# Design review: an antibody Fv against a Sulfuricurvum HMA domain-containing protein

The target is an HMA domain-containing protein from Sulfuricurvum.

Target sequence: MGRIILGMLLVSSLMYGREWTLHIEGMHCIACTLAVKKALYGVKGVTNAKVNFKTQTAVVTADETVTLRMMQDAVQQTGYTANALIRH

Starting Fv: VH: QITLKESGPTLVKPTQTLTLTCTVSGFSPSSLRVNWIRQPPGKALEWLGVIFHKDYKLYNAAFMSRLTITKDNSKNQVVLTMNNMDPVDTATYYCARPSETKDSLGLAYWGQGTLVTVSS VL: DIQMTQSPSSLSASVGDRVTITCKASQDIDDELAWYQQKPGKAPKLLIYDASNRQTGVPDRFSGSGYGTDFTFTISSLQPEDIATYFCQQYFSTSDTFGQGTKLEIK

The predicted pose of the binder on its target:
């Protein structure tokens, strides 16, 4: 009587960095997007930040040392508030 | 009509503090950001910093230990303060702002510039 | 900081020539680059923003192109009044930086 052992597939995080999507509260002008973008680029480990005025979002590419709090603190300095979106 | 004008020209001695005032009209510093840029004689432009309409500030890392940008919205003034001046800081200083449109992120409006000379 | 390397540092051309100036960024800056004209004793004048968009009132002989790290500024038919120094500027990162400039002269 043989026993089948189901192997567990471990999925490792990619080494290339992570992508975040943030909602930016209170960003009501197109000129406001630049302050948010520059604040996010000021976070050590951020390599790309694209701010979309129409969707009120920022898409941030960063290495694994960057935390949500680090990005939220940076955006807060501009007078806006960032929150993570739950999406793919 | 949009205008920006720097105070001066100014002569300062080494170690002294420079204060320049950019007086603006046709817009308010409460509605759009203002940049400071300098140009040493015969050399490239150097960006010094910016103050945004919500008072957020960014400085060039090379200058941030001695540079402060402030504003007075009621007087339509943006003020540059730079401590510990040195002869290498001799330059024409400009204030500048972008256009208001989303498609014009470059610096569309410049002051005429002001010469700052740092010498004994 | 993002370094902007401009080529050439100086250029001499004849009226009617096509003139090309390049800027190379030390890292990807998308299209966040402007081109300026500066005449002696004057403030810079914005010609091109976001790599390829002509500022209002700028003649159509001036154009720009590029994305990422390599950018080109072109004068399609050089005019005598185009004698100036031309600068690129990136505004992608927290700090803006300018190229060292290209001095353009007419033969």
């Amino acid at each position: 009587m043989g026993r089948i052992i189901l192997g567990m597939l471990l999925v490792s995080s990619l080494m290339y960095g992570r992508e975040w999507t943030l909602h930016i509260e209170g960003m009501h002008c197109i000129a406001c997007t630049l302050a948010v973008k520059k604040a996010l680029y000021g976070v050590k480990g951020v390599t790309n930040a694209k701010v979309n005025f129409k969707t009120q979002t920022a898409v941030v590419t960063a290495d694994e040392t960057v935390t949500l709090r680090m990005m939220q603190d940076a955006v807060q300095q501009t007078g806006y508030t960032a929150n993570a979106l739950i999406r793919h | 009509q949009i205008t920006l004008k720097e105070s001066g020209p100014t002569l300062v001695k080494p170690t002294q503090t420079l204060t320049l005032t950019c007086t603006v009209s046709g817009f308010s510093p409460s509605s759009l950001r203002v940049n400071w840029i300098r140009q040493p004689p015969g050399k490239a432009l150097e960006w010094l910093g910016v103050i945004f309409h919500k008072d957020y500030k960014l400085y060039n890392a090379a200058f941030m230990s001695r540079l402060t940008i402030t504003k007075d919205n009621s007087k339509n003034q943006v003020v540059l303060t730079m401590n510990n001046m040195d002869p290498v800081d001799t330059a024409t200083y400009y204030c500048a702002r972008p256009s208001e449109t989303k498609d014009s992120l470059g610096l569309a409006y410049w002051g005429q510039g002001t010469l700052v000379t740092v010498s004994s | 900081d993002i370094q902007m390397t401009q080529s050439p540092s100086s250029l001499s051309a004849s009226v009617g020539d096509r003139v090309t100036i390049t800027c190379k960024a030390s890292q990807d800056i998308d299209d966040e680059l402007a081109w300026y004209q500066q005449k002696p004793g004057k403030a810079p004048k914005l010609l091109i923003y976001d790599a390829s968009n002509r500022q209002t009132g700028v003649p159509d002989r001036f154009s720009g192109s590029g994305y990422g790290t390599d950018f080109t500024f072109t004068i399609s038919s050089l005019q005598p009044e185009d004698i100036a120094t031309y600068f690129c500027q990136q505004y992608f990162s927290t700090s803006d930086t300018f190229g060292q400039g290209t001095k353009l002269e007419i033969k």

All structures and binding effects described here are computed predictions, and none has been measured.

## The heavy-chain loops and the target's helices

The first variant changes H:lysine 102 to tyrosine in CDR-H3, where the lysine only grazes the target's Ile30. (H: and L: mark the binder's heavy and light chains, each numbered sequentially; target residues have no prefix.) I'd call this substitution a predicted loser for binding. The tyrosine cannot be placed reliably, so contacts offer no explanation, though a rigid ring may suit this spot less than a flexible cation. The starting design remains the current lead.

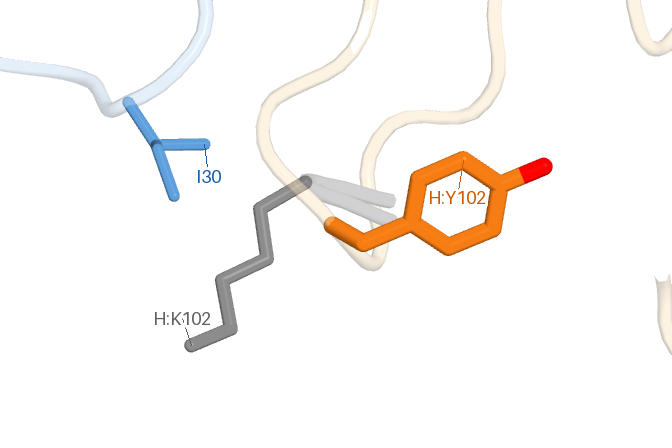
H:lysine 102 to tyrosine near Ile30, with the old side chain in gray, the new one in orange and target residues in blue. The close-ups each come from a single predicted structure, whose polar contacts are dashed; the text follows the consensus of the predictions, so the two can differ.

H:Phe52, in CDR-H2, rests against the helical residues Leu34 and Ala35. Should H:phenylalanine 52 be changed to valine, recognition of the target is predicted to deteriorate sharply. No dependable pose emerges. Valine is also hydrophobic, but it is probably too short to cover the nonpolar surface that the ring reaches.

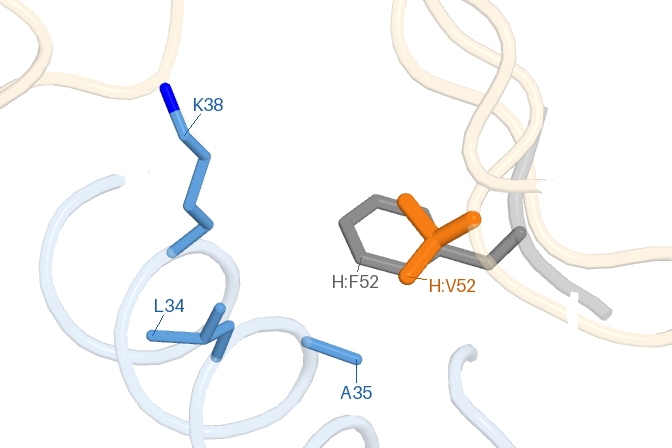
H:phenylalanine 52 to valine, with Leu34, Ala35 and Lys38.

Three changes are made together: H:tyrosine 56 to arginine, L:aspartate 30 to phenylalanine and L:serine 93 to leucine. In the current lead, the tyrosine lies against Ala39, Gln77 and Thr78, the aspartate forms a salt bridge with Lys50, and the serine's backbone hydrogen-bonds to Lys38. The predicted outcome for binding is a steep decline. The new side chains have no trustworthy placement and none can be singled out, although replacing a packed ring with a charge is one plausible cost.

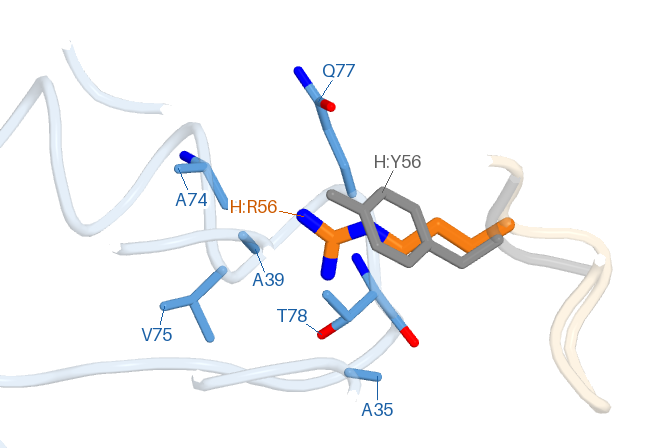
H:tyrosine 56 to arginine, overlaid on the earlier design's pose, near Ala35, Ala39, Gln77 and Thr78.

## CDR-L1 and CDR-H2

Changing L:aspartate 30 to serine alone removes the acid that pairs with Lys50. I'd call this neutral for predicted binding, and it is not carried forward. The serine makes no lasting contact, while L:Thr94 gains packing against Tyr41. The salt bridge seems dispensable, as ion pairs often are when water competes for them.

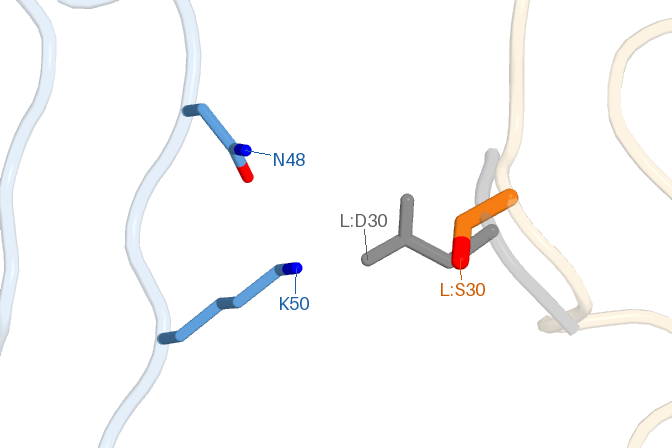
L:aspartate 30 to serine, with Asn48 and Lys50.

The next variant changes H:tyrosine 56 to histidine, altering the ring that spans Ala39, Gln77 and Thr78. Should this substitution be made, recognition is expected to deteriorate severely. The modelled pose is uncertain, but the single change shows that this position is sensitive by itself. A smaller, more polar ring probably fills the space between these helical residues poorly.

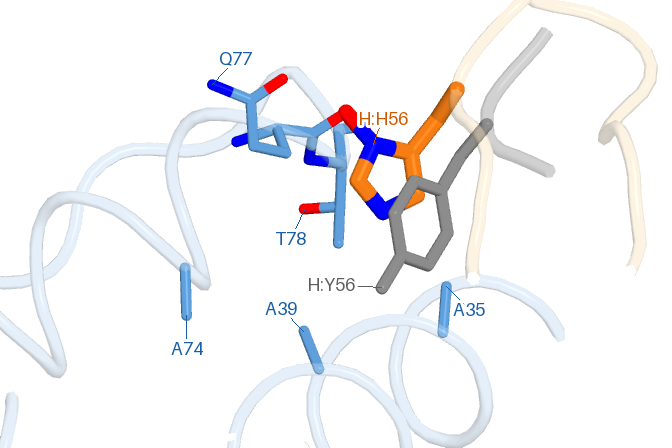
H:tyrosine 56 to histidine, with Ala35, Ala39, Gln77 and Thr78.

A change is made nearby: H:lysine 54 to aspartate, where the lysine leans on Tyr80 in a target loop. The computed outcome is a large decline in binding, and the starting design stays the current lead. The aspartate has no well-defined placement. It both shortens the side chain and reverses its charge, so it may lose packing while bringing a strongly hydrated carboxylate toward the loop.

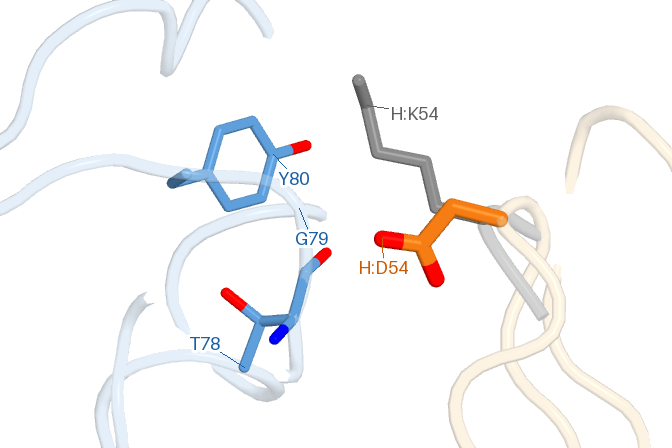
H:lysine 54 to aspartate, overlaid on the earlier design's pose, beside Thr78, Gly79 and Tyr80.

## Along the helix from Ile30 to Tyr41

One variant combines H:serine 30 to threonine with L:phenylalanine 92 to leucine. The serine, in CDR-H1, has no consistent target contact, and the phenylalanine, in CDR-L3, sits against Tyr41. I'd call the pair a big winner for predicted binding, and it becomes the current lead.

H:Thr30 brushes Cys29, and L:Leu92 keeps the Tyr41 contact. Elsewhere, H:Arg33 now packs against Ala31, H:Leu105 meets Lys38, and L:Asp30 hydrogen-bonds to Tyr41. Gains in both chains suggest that the Fv settles better along the helix, though neither substitution can take the credit alone.

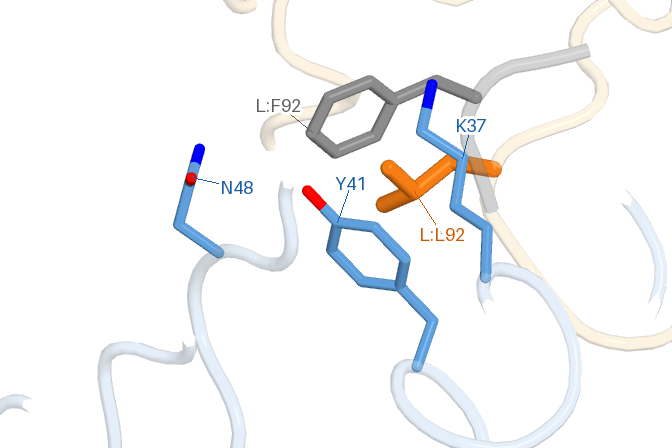
L:phenylalanine 92 to leucine, with Lys37, Tyr41 and Asn48.

In this new lead, H:Lys102 lightly touches Ile30 and Leu34. Should H:lysine 102 be changed to arginine, recognition is predicted to improve, and the substitution is carried forward. The arginine only skims Ile30 and Ala31, but H:Arg33 gains a hydrogen bond to the Ala31 backbone. The benefit may therefore be indirect. Unlike the earlier tyrosine, arginine preserves a long, flexible, positive side chain.

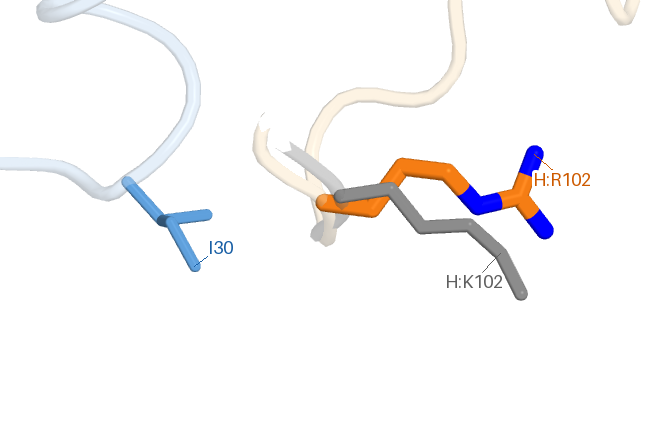
H:lysine 102 to arginine, beside Ile30.

Two changes are made to the binder: H:histidine 53 to proline and H:leucine 105 to phenylalanine. The histidine just reaches Tyr80, while the leucine lies against Leu34 and Lys38. The predicted outcome is a large decline, so the current lead stands.

H:Pro53 makes no stable contact, and H:Phe105 packs against Leu34 only. H:Arg33 shifts onto Leu34, giving up its packing and hydrogen bond with Ala31, and H:Phe52 loses a contact with Lys38. Proline restricts the backbone and could distort CDR-H2 beside the sensitive H:Phe52, but this variant does not separate the two substitutions.

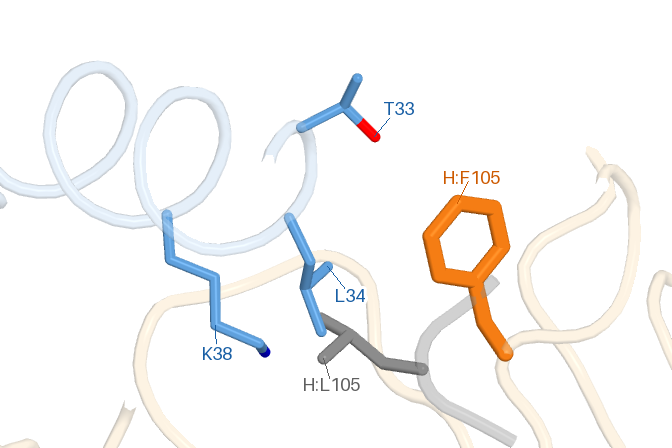
H:leucine 105 to phenylalanine, with Thr33, Leu34 and Lys38.

The next variant joins H:arginine 33 to leucine, H:aspartate 103 to proline and H:leucine 105 to phenylalanine. Beforehand, the arginine packs against Ala31 and bonds to its backbone, the aspartate rests on Ile30, and the leucine contacts Leu34 and Lys38. I'd call this combination a predicted winner, and all three substitutions enter the current lead.

H:Leu33 grazes Ala31 and Leu34, H:Pro103 sits against Ile30, and H:Phe105 covers both Leu34 and Lys38. Replacing two charged residues with nonpolar ones plausibly suits this hydrophobic stretch, even at the price of a hydrogen bond. Individual shares are unknown, but H:Phe105 is evidently tolerated here, which adds to the suspicion on H:Pro53 in the previous variant.

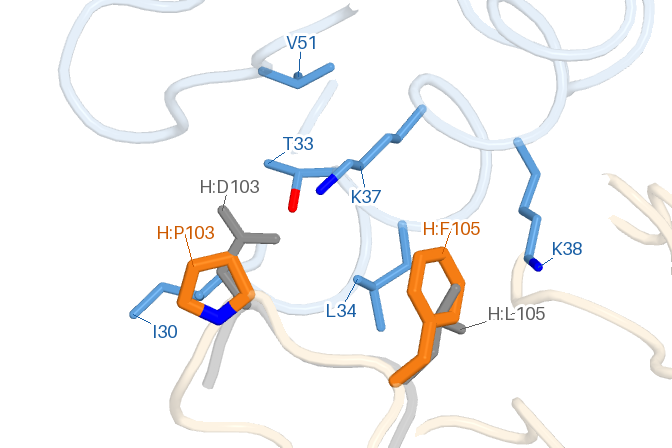
H:aspartate 103 to proline and H:leucine 105 to phenylalanine, with Ile30, Leu34, Lys37 and Lys38.

## Around the Tyr80 loop and Ala31

H:lysine 54 to tryptophan is paired with H:leucine 58 to glutamate. The lysine now lies along Gly79 and Tyr80, and the leucine rests against Lys38. Should both substitutions be made, recognition is expected to deteriorate greatly. Neither new residue can be positioned with confidence. Tryptophan may be too bulky for the loop, or glutamate may sacrifice packing against the hydrocarbon stem of Lys38, whose charge already has a partner in L:Asp96.

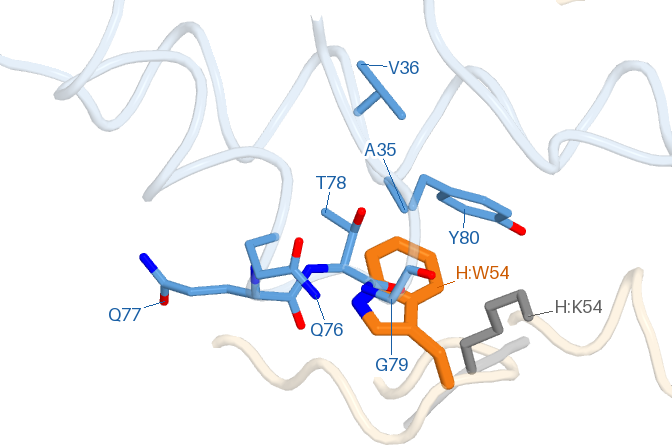
H:lysine 54 to tryptophan, overlaid on the earlier design's pose, near Gln77, Thr78, Gly79 and Tyr80.

A single change is made at the same Gly79 and Tyr80 contact: H:lysine 54 to methionine. The predicted outcome is essentially no change, and the lysine stays. Methionine keeps both contacts and adds packing against His28. Set beside the aspartate result, this suggests that a long, slender side chain matters more here than a positive charge.

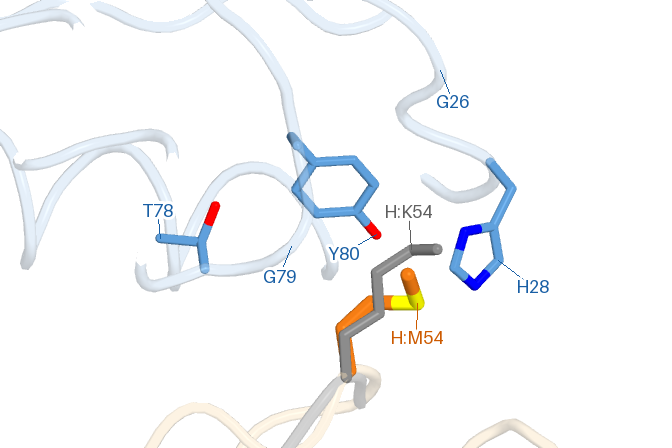
H:lysine 54 to methionine, with His28, Gly79 and Tyr80.

Changing H:leucine 33 to tyrosine enlarges a residue that only lightly touches Ala31 and Leu34. I'd call it a loser for modelled binding, and the leucine is retained. The tyrosine packs against Leu34, and H:His53 gains contact with His28. These added contacts do not explain the decline, and they caution against judging a variant by packing alone.

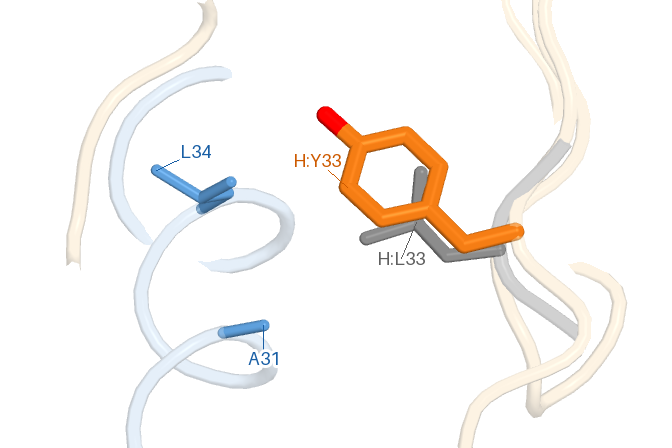
H:leucine 33 to tyrosine, with Ala31 and Leu34.

## CDR-H3 and the light chain's acidic residues

This variant combines H:threonine 101 to serine, H:phenylalanine 105 to leucine and L:glutamate 32 to aspartate. The threonine brushes Ile30, the phenylalanine covers Leu34 and Lys38, and the glutamate forms a salt bridge with Lys37. Should all three be made, predicted recognition continues about unaltered, and the current lead is kept. Each smaller residue preserves its predecessor's contacts, although H:Pro98 loses its packing against Leu34. In this combination, at least, H:105 does not appear to need a ring.

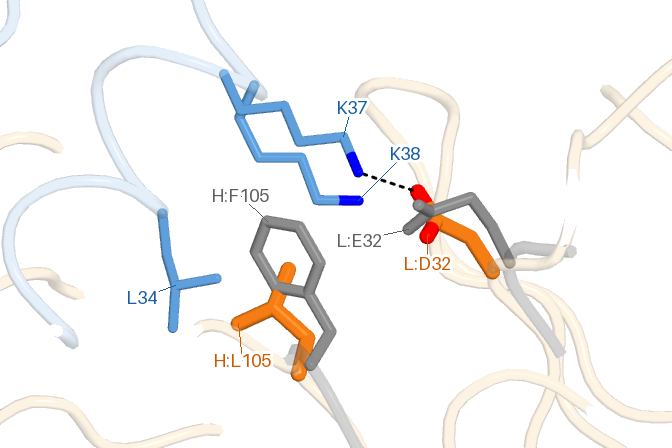
H:phenylalanine 105 to leucine and L:glutamate 32 to aspartate, with Leu34, Lys37 and Lys38.

Three changes are made to the heavy chain: H:lysine 54 to alanine, H:proline 103 to aspartate and H:phenylalanine 105 to leucine. The lysine contacts Gly79 and Tyr80, the proline Ile30, and the phenylalanine Leu34 and Lys38. The computed outcome for binding is a decline, and none is adopted.

H:Ala54 only grazes Thr78 and Gly79, and H:Asp103 makes glancing contacts with Ile30, Thr33, Leu34 and Val51. H:Leu105 keeps both partners. Looser packing at H:54 or H:103 is the likelier cause, since H:Leu105 also appears in the preceding neutral variant.

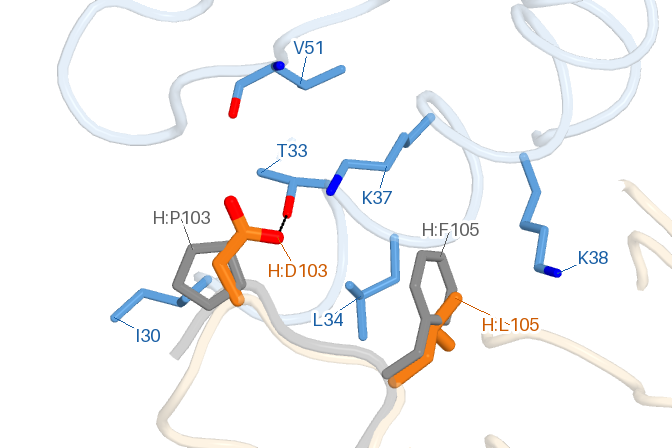
H:phenylalanine 105 to leucine and H:proline 103 to aspartate, with Ile30, Thr33, Leu34, Lys38 and Val51.

Next, H:proline 29 to leucine accompanies L:aspartate 30 to serine. The proline has no persistent target contact, and the aspartate now hydrogen-bonds to Asn48 on a target strand. I'd call the pair neutral for predicted binding, so the current lead is unchanged.

H:Leu29 likewise finds no regular partner, and L:Ser30 just reaches Asn48. H:His53 gains packing and a hydrogen bond with Tyr80, while H:Pro98 and H:Pro103 lose their packing against Leu34 and Ile30, respectively. These shifts may offset each other, and the acid at L:30 again looks optional.

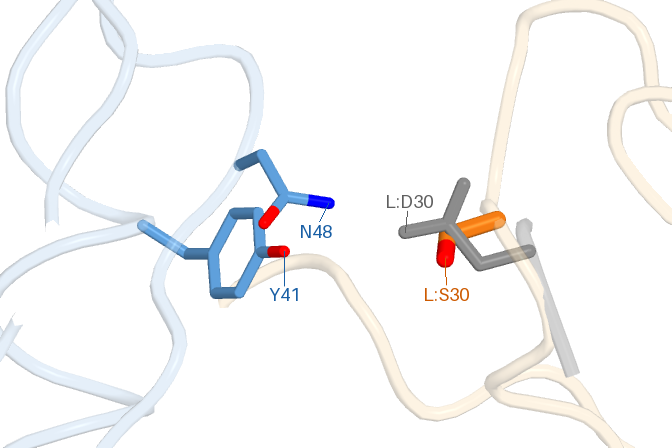
L:aspartate 30 to serine, with Tyr41 and Asn48.

Another variant brings together H:tyrosine 56 to phenylalanine, H:serine 104 to lysine and L:aspartate 96 to glutamate. The tyrosine nestles among Ala35, Ala39, Gln77 and Thr78, the serine skims Leu34, and the aspartate forms a salt bridge with Lys38. Should these be made, recognition is predicted to deteriorate, so they are set aside.

H:Phe56 keeps the ring's contacts and L:Glu96 keeps the salt bridge, while H:Lys104 has no settled contact. L:Asp30 regains its pairing with Lys50, but CDR-H3 loses packing between H:Pro98 and Leu34, H:Pro103 and Ile30, and H:Phe105 and Lys38. That loosening may account for the decline, though it cannot be assigned to one substitution.

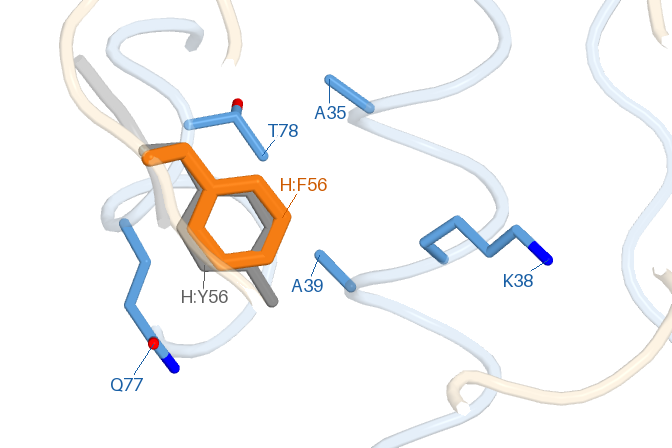
H:tyrosine 56 to phenylalanine, with Ala35, Ala39, Gln77 and Thr78.

## The interface as a whole

The best design carries H:serine 30 to threonine, H:arginine 33 to leucine, H:lysine 102 to arginine, H:aspartate 103 to proline, H:leucine 105 to phenylalanine and L:phenylalanine 92 to leucine. Its predicted binding is far better than that of the starting Fv, and its interface is modelled with confidence.

Final Fv: VH: QITLKESGPTLVKPTQTLTLTCTVSGFSPTSLLVNWIRQPPGKALEWLGVIFHKDYKLYNAAFMSRLTITKDNSKNQVVLTMNNMDPVDTATYYCARPSETRPSFGLAYWGQGTLVTVSS VL: DIQMTQSPSSLSASVGDRVTITCKASQDIDDELAWYQQKPGKAPKLLIYDASNRQTGVPDRFSGSGYGTDFTFTISSLQPEDIATYFCQQYLSTSDTFGQGTKLEIK

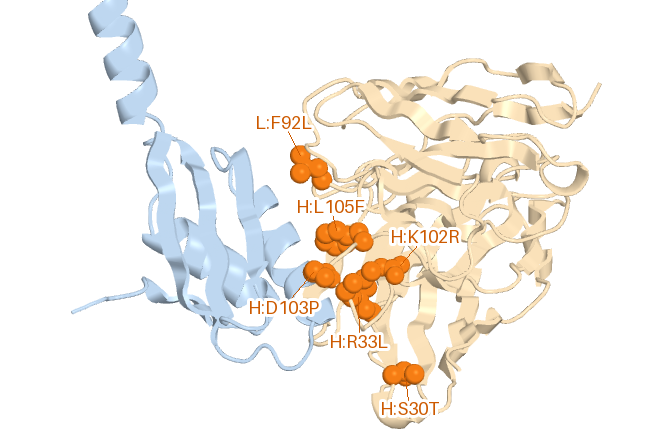
The final complex, with the target in pale blue, the binder in pale orange and side chains that differ from the start as orange spheres.

The predictions favor nonpolar coverage of the helix bearing Ile30, Leu34 and Ala35. Large aromatic residues in CDR-H2 appear central, with H:Phe52 against Leu34, Ala35 and Lys38, and H:Tyr56 reaching from Ala35 and Ala39 to Gln77 and Thr78. H:54 does best with a long, flexible lysine or methionine along Gly79 and Tyr80. In CDR-H3, arginine is preferred at H:102, and either phenylalanine or leucine can serve at H:105. H:Leu33 and H:Pro103 are supported as part of a group, and H:Thr30 and L:Leu92 as a pair, with the latter residue against Tyr41.

The favored designs also meet the helix's lysines with light-chain acids, L:Glu32 for Lys37 and L:Asp96 for Lys38, although no variant removes either charge. The backbones of L:Tyr91 and L:Ser93 hold Lys38 as well. L:30 is more forgiving and accepts serine.

The predictions disfavor valine at H:52, histidine at H:56, aspartate at H:54, and tyrosine at H:33 or H:102. Proline at H:53, tryptophan or alanine at H:54, arginine at H:56 and glutamate at H:58 also deserve caution, though each appears only alongside other substitutions.